Client: How does a nanobody hold a site that mixes acidic side chains, which favor water or a positive partner, with aromatic rings and exposed strand backbone? My target is a bacterial integron gene cassette protein.

Target sequence: MTLQQRDGYSYGTTRDDLRWVISDFAEDNGYAADQCASSTCACGQQVFLLETNEAEGVAQRTCCACGAIHLMGDSAEYAGDHVPLDSHVCICEQGRFEIESAVALYSESNDVRWLYIGCRCSDCSLVGVFASWKCEGGDADAFLANV

Starting nanobody: QVQLQESGGGLVQAGGSLTLSCAVSGLKSPATRMGWFRQAPGKEREFVAAIINPGDRTYYTDSVKGRFTISRDNAKNTVFLQMNSLKPEDTAVYYCAANRNYGWSSYDEERNYNYWGQGTQVTVSS

Consultant: It needs to match charge, shape and hydrogen bonding together. The structures and binding effects here are computed estimates, not measurements. Numbering is sequential along each chain, with no antibody scheme.

Initially, the binder's CDR3 loop pairs its backbone with target V129 and surrounds target D86 with polar groups. CDR1 and CDR2 meet target Y9, and binder R57 pairs with target E93.

Client: Is N101H in CDR3 harmful or helpful?

Consultant: Neither, by prediction, so the start remains the running best. Asparagine hydrogen-bonds to target E54 and rests against F130. Histidine keeps both contacts, adds packing on target F25, V129 and A131, and bonds to S132, yet this brings no clear gain.

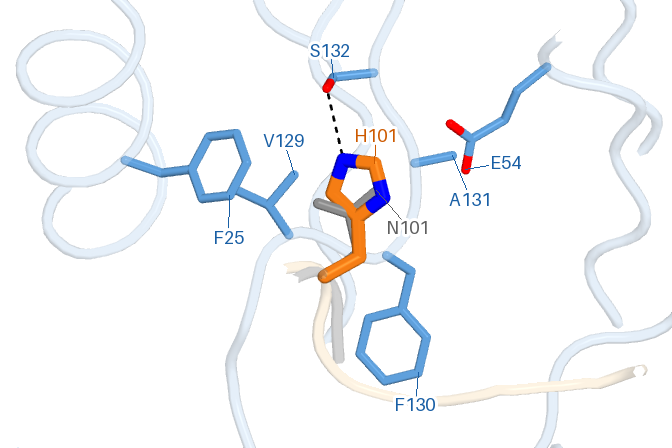
N101H, with the old side chain gray, the new one orange, and target F25, E54, V129, F130, A131 and S132 blue. The close-ups each come from a single predicted structure, whose polar contacts are dashed; the text counts only contacts that most of the models share.

Client: Would you expect N53L in CDR2 to loosen the hold?

Consultant: No, the modelled hold is about the same, and the swap is set aside. Asparagine lies against target Y9 and forms a backbone hydrogen bond with it, while leucine only grazes target Y9 and I91. The old contacts seem dispensable.

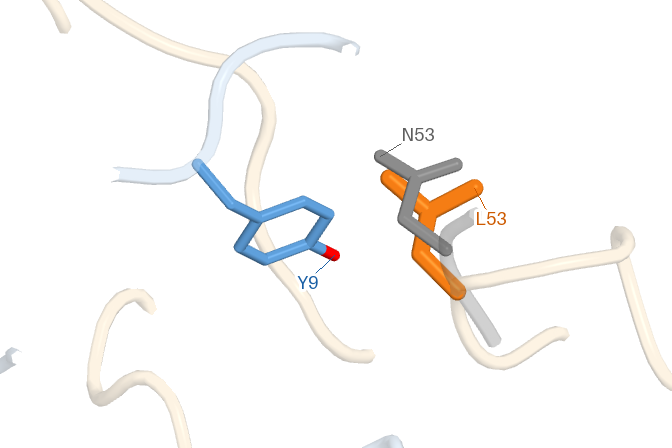
N53L beside target Y9.

Client: Will the target be bound less tightly after S29R/N101H/Y102A?

Consultant: No, more tightly in the prediction, and this candidate becomes the running best. In CDR1, arginine replaces a serine with no steady partner and forms a salt bridge with target D24. Binder H101 makes its earlier contacts plus a bond to the backbone of target F130.

Alanine at binder 102 gives up tyrosine's packing on target Y9 and L126, but keeps G128, F130 and the backbone pairing with V129. Binder T32 also leaves target Y9. Histidine alone changes little, but no single swap can be credited here.

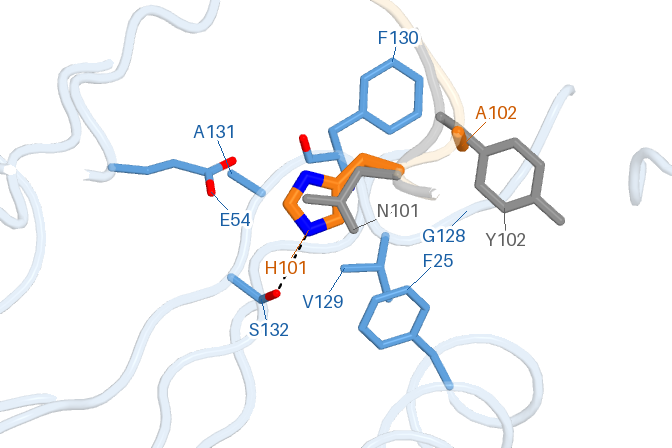
N101H and Y102A among target F25, E54 and G128 through S132.

Client: Does N53G weaken or strengthen the grip?

Consultant: Neither, the predicted grip is essentially unchanged, so asparagine stays. Glycine keeps the backbone bond to target Y9, which requires no binder side chain. Elsewhere, binder R57 gains a bond to the backbone of target I91, while binder N112 loses its bond to target D86.

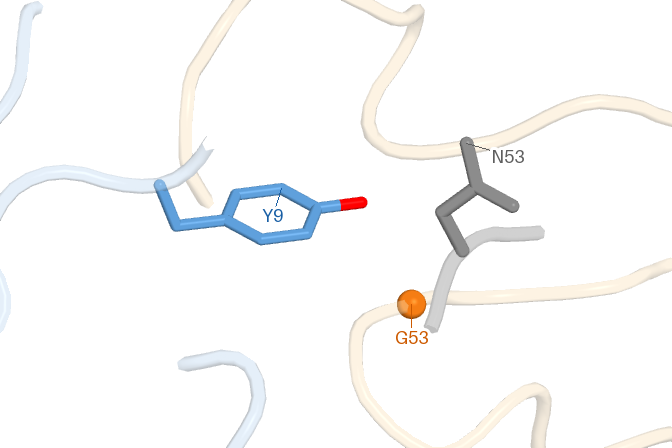
N53G beside target Y9.

Client: What happens to binding if we go with R100N in CDR3?

Consultant: Little is expected to change, and arginine is retained. Asparagine still leans on target F25 but loses the salt bridge to D28 and the hydrogen bond to N29. Binder T32 regains target Y9. Either those polar links are worth little, or their loss is offset.

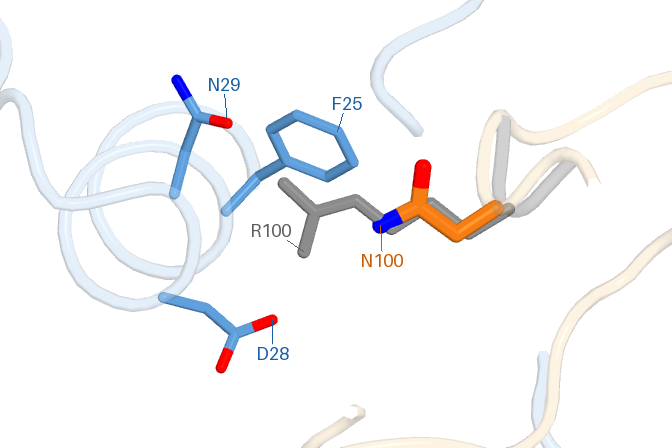
R100N near target F25, D28 and N29.

Client: Is A102F harmful or helpful?

Consultant: Very harmful, the prediction says, so alanine stays. Phenylalanine preserves the backbone pairing with target V129 and adds packing on Y9 and L126, and binder S105 gains a bond to the backbone of target S87. The contacts don't explain the drop, though a ring may fit poorly so close to the target strand.

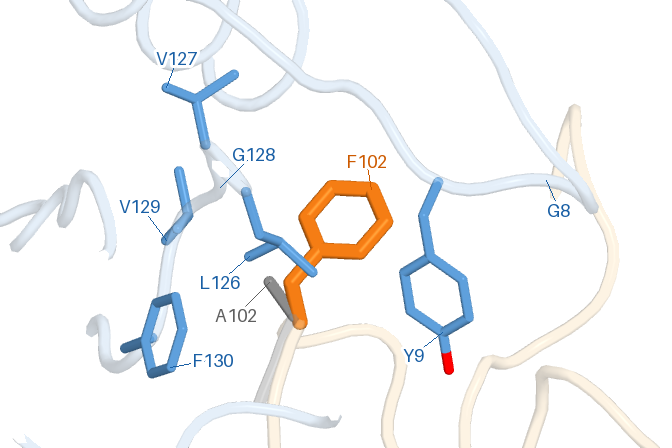
A102F with target G8, Y9 and L126 through F130.

Client: Would you expect N53W to loosen the hold?

Consultant: No, the computed hold is much the same, and the running best stands. Tryptophan keeps the backbone bond to target Y9 and packs against that residue, as does binder T32, while binder R100 loses its bridge to target D28. Binder position 53 appears to tolerate very different sizes.

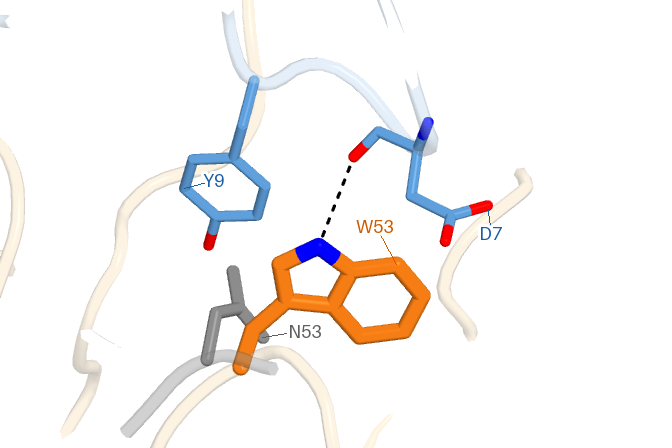
N53W near target D7 and Y9.

Client: Will the target be bound less tightly after R57Q in CDR2?

Consultant: Yes, less tightly as modelled, so the swap is dropped. Arginine forms a salt bridge with target E93, whereas neutral glutamine finds no lasting partner. That suggests the charge pair matters.

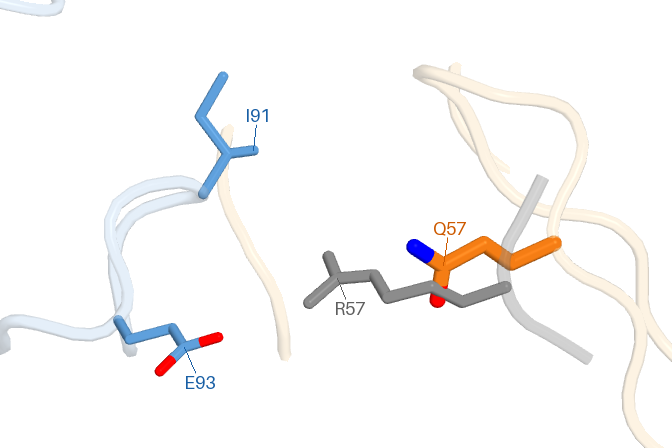
R57Q with target I91 and E93.

Client: Does R100Y weaken or strengthen the grip?

Consultant: It weakens the predicted grip, and arginine stays. Tyrosine keeps contact with target F25 but loses D28 and N29, while binder P30 gains target G8. Asparagine loses the same links without penalty, so the bulky ring is a likelier cause than the missing charge.

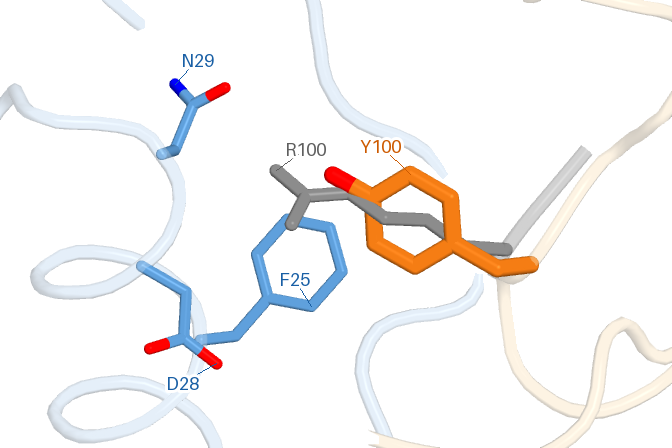
R100Y near target F25, D28 and N29.

Client: What happens to binding with R33V in CDR1?

Consultant: It is predicted to improve, making this candidate the running best. Neither residue touches the target steadily. Neighboring binder T32 gains a hydrogen bond to target Y9, and binder R100 loses its bridge to target D28. The benefit may be indirect, perhaps through how the loop sits.

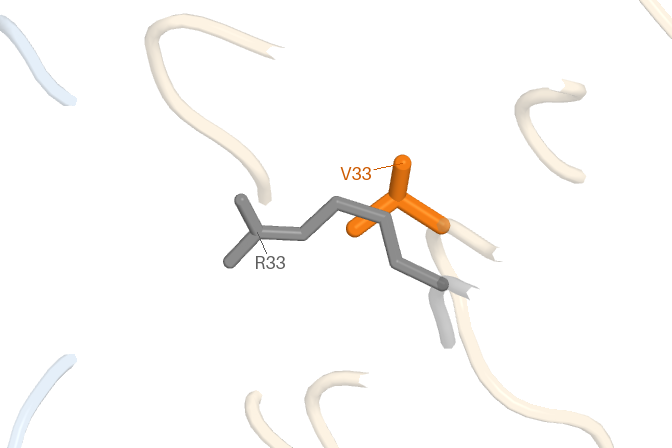
R33V, with no target residue close enough to be drawn.

Client: Is A31L, in the same loop, harmful or helpful?

Consultant: Helpful, according to the prediction, and it joins the running best. Leucine, like alanine, only brushes target Y9. However, binder R29 now lies against target F25 and bridges to D28, and binder P30 meets target G8. Leucine may settle CDR1 so that its neighbors engage better.

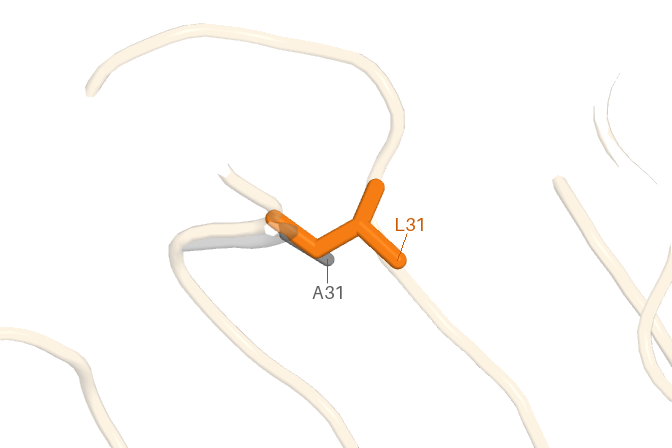
A31L, with no target residue near enough to show.

Client: Would you expect P30R/P54F/A102G to loosen the hold?

Consultant: Yes, it is predicted to loosen greatly, and the candidate is discarded. Beforehand, binder P30 rests on target G8 and Y9, binder P54 on target I91, and binder A102 on target G128 and F130. Afterward, the binder cannot be placed reliably, so its contacts are unknown. Removing prolines and adding glycine could make the loops too flexible, but the blame cannot be apportioned.

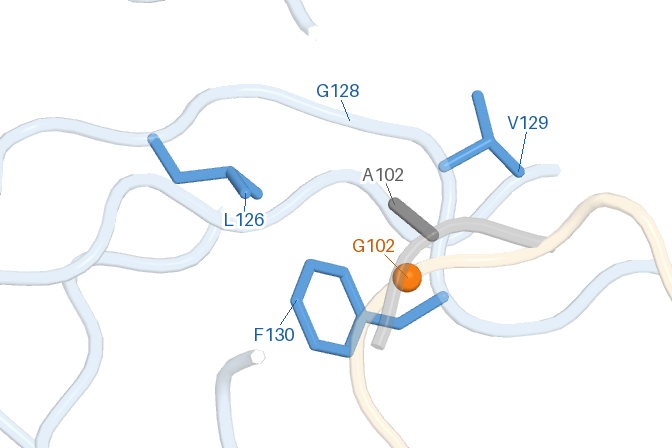
A102G with target L126, G128, V129 and F130.

Client: Will the target be bound less tightly after G103D in CDR3?

Consultant: Yes, far less tightly by prediction, so glycine stays. Glycine skims target V89, C90, I91 and F130. Aspartate bonds to target H88 and presses against H88 and F130, while binder S105 loses contact with target D86. Confining a charge among largely nonpolar neighbors probably costs more than the new bond repays.

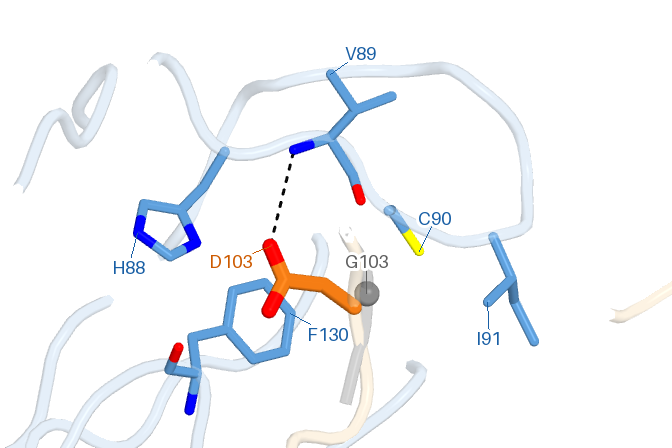
G103D among target H88, V89, C90, I91 and F130.

Client: Does N112S in CDR3 weaken or strengthen the grip?

Consultant: Neither, the modelled grip hardly moves, and asparagine is kept. The shorter serine loses the hydrogen bond to target D86 and scarcely reaches it. Binder S106 and R111 may serve that aspartate well enough.

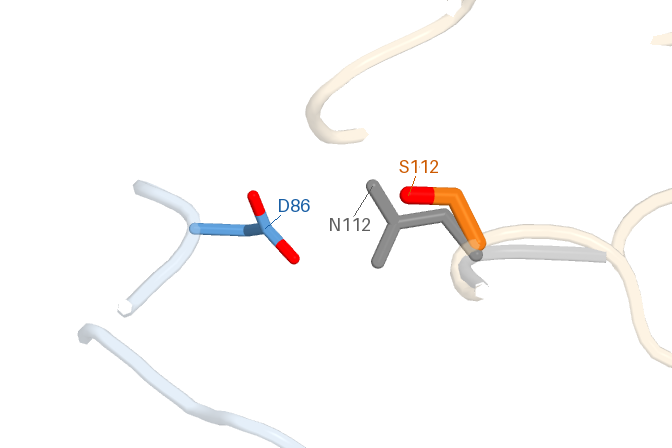
N112S beside target D86.

Client: What happens to binding if we go with A102L?

Consultant: Predicted binding gets weaker, so alanine remains. Like phenylalanine, leucine keeps the backbone pairing and reaches target Y9 and L126. Binder P54 gains packing on target Y9, but binder T32 and N53 lose their hydrogen bonds to it. Extra bulk here again seems to disturb the fit.

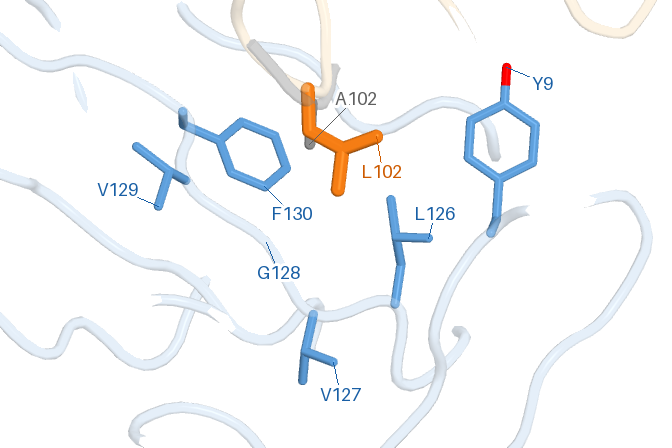
A102L with target Y9 and L126 through F130.

Client: Which design comes out best overall?

Consultant: The one carrying S29R/A31L/R33V/N101H/Y102A. It is predicted to be far better than the start, with a confidently modelled interface.

Its sequence: QVQLQESGGGLVQAGGSLTLSCAVSGLKRPLTVMGWFRQAPGKEREFVAAIINPGDRTYYTDSVKGRFTISRDNAKNTVFLQMNSLKPEDTAVYYCAANRHAGWSSYDEERNYNYWGQGTQVTVSS

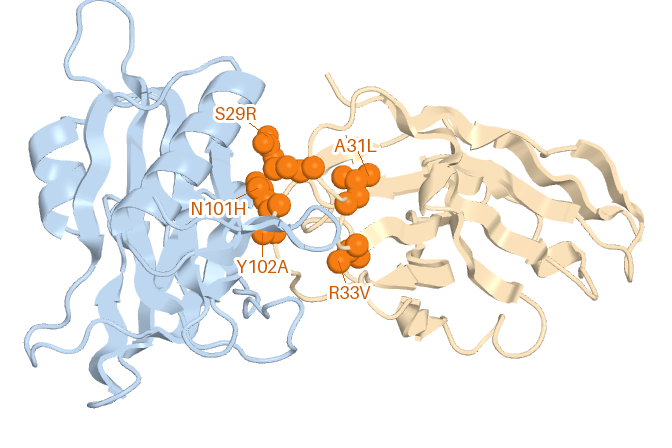
The whole final complex, with the target pale blue, the binder pale orange and side chains that differ from the start as orange spheres.

Client: So what does this target want from a binder?

Consultant: The predictions favor a CDR3 lying close against the target, with binder A102 and W104 pairing backbone to backbone with target V129 and V89. That stretch prefers alanine at 102 and glycine at 103, while 101 accepts histidine or asparagine.

Around it, they favor positive side chains facing the acids: binder R57 at target E93, binder K28 and R29 at target D24 and D28, and binder R111 at target D86. Of these, only R57 is supported by a single swap. Leucine at binder 31 and valine at 33 help, apparently indirectly, and binder 53 and 112 tolerate the swaps tried.

They argue against bulk at binder 102, aspartate at 103, tyrosine at 100, losing the charge at 57, and the combination P30R/P54F/A102G. Added contacts alone are a poor guide to better predicted binding at this site.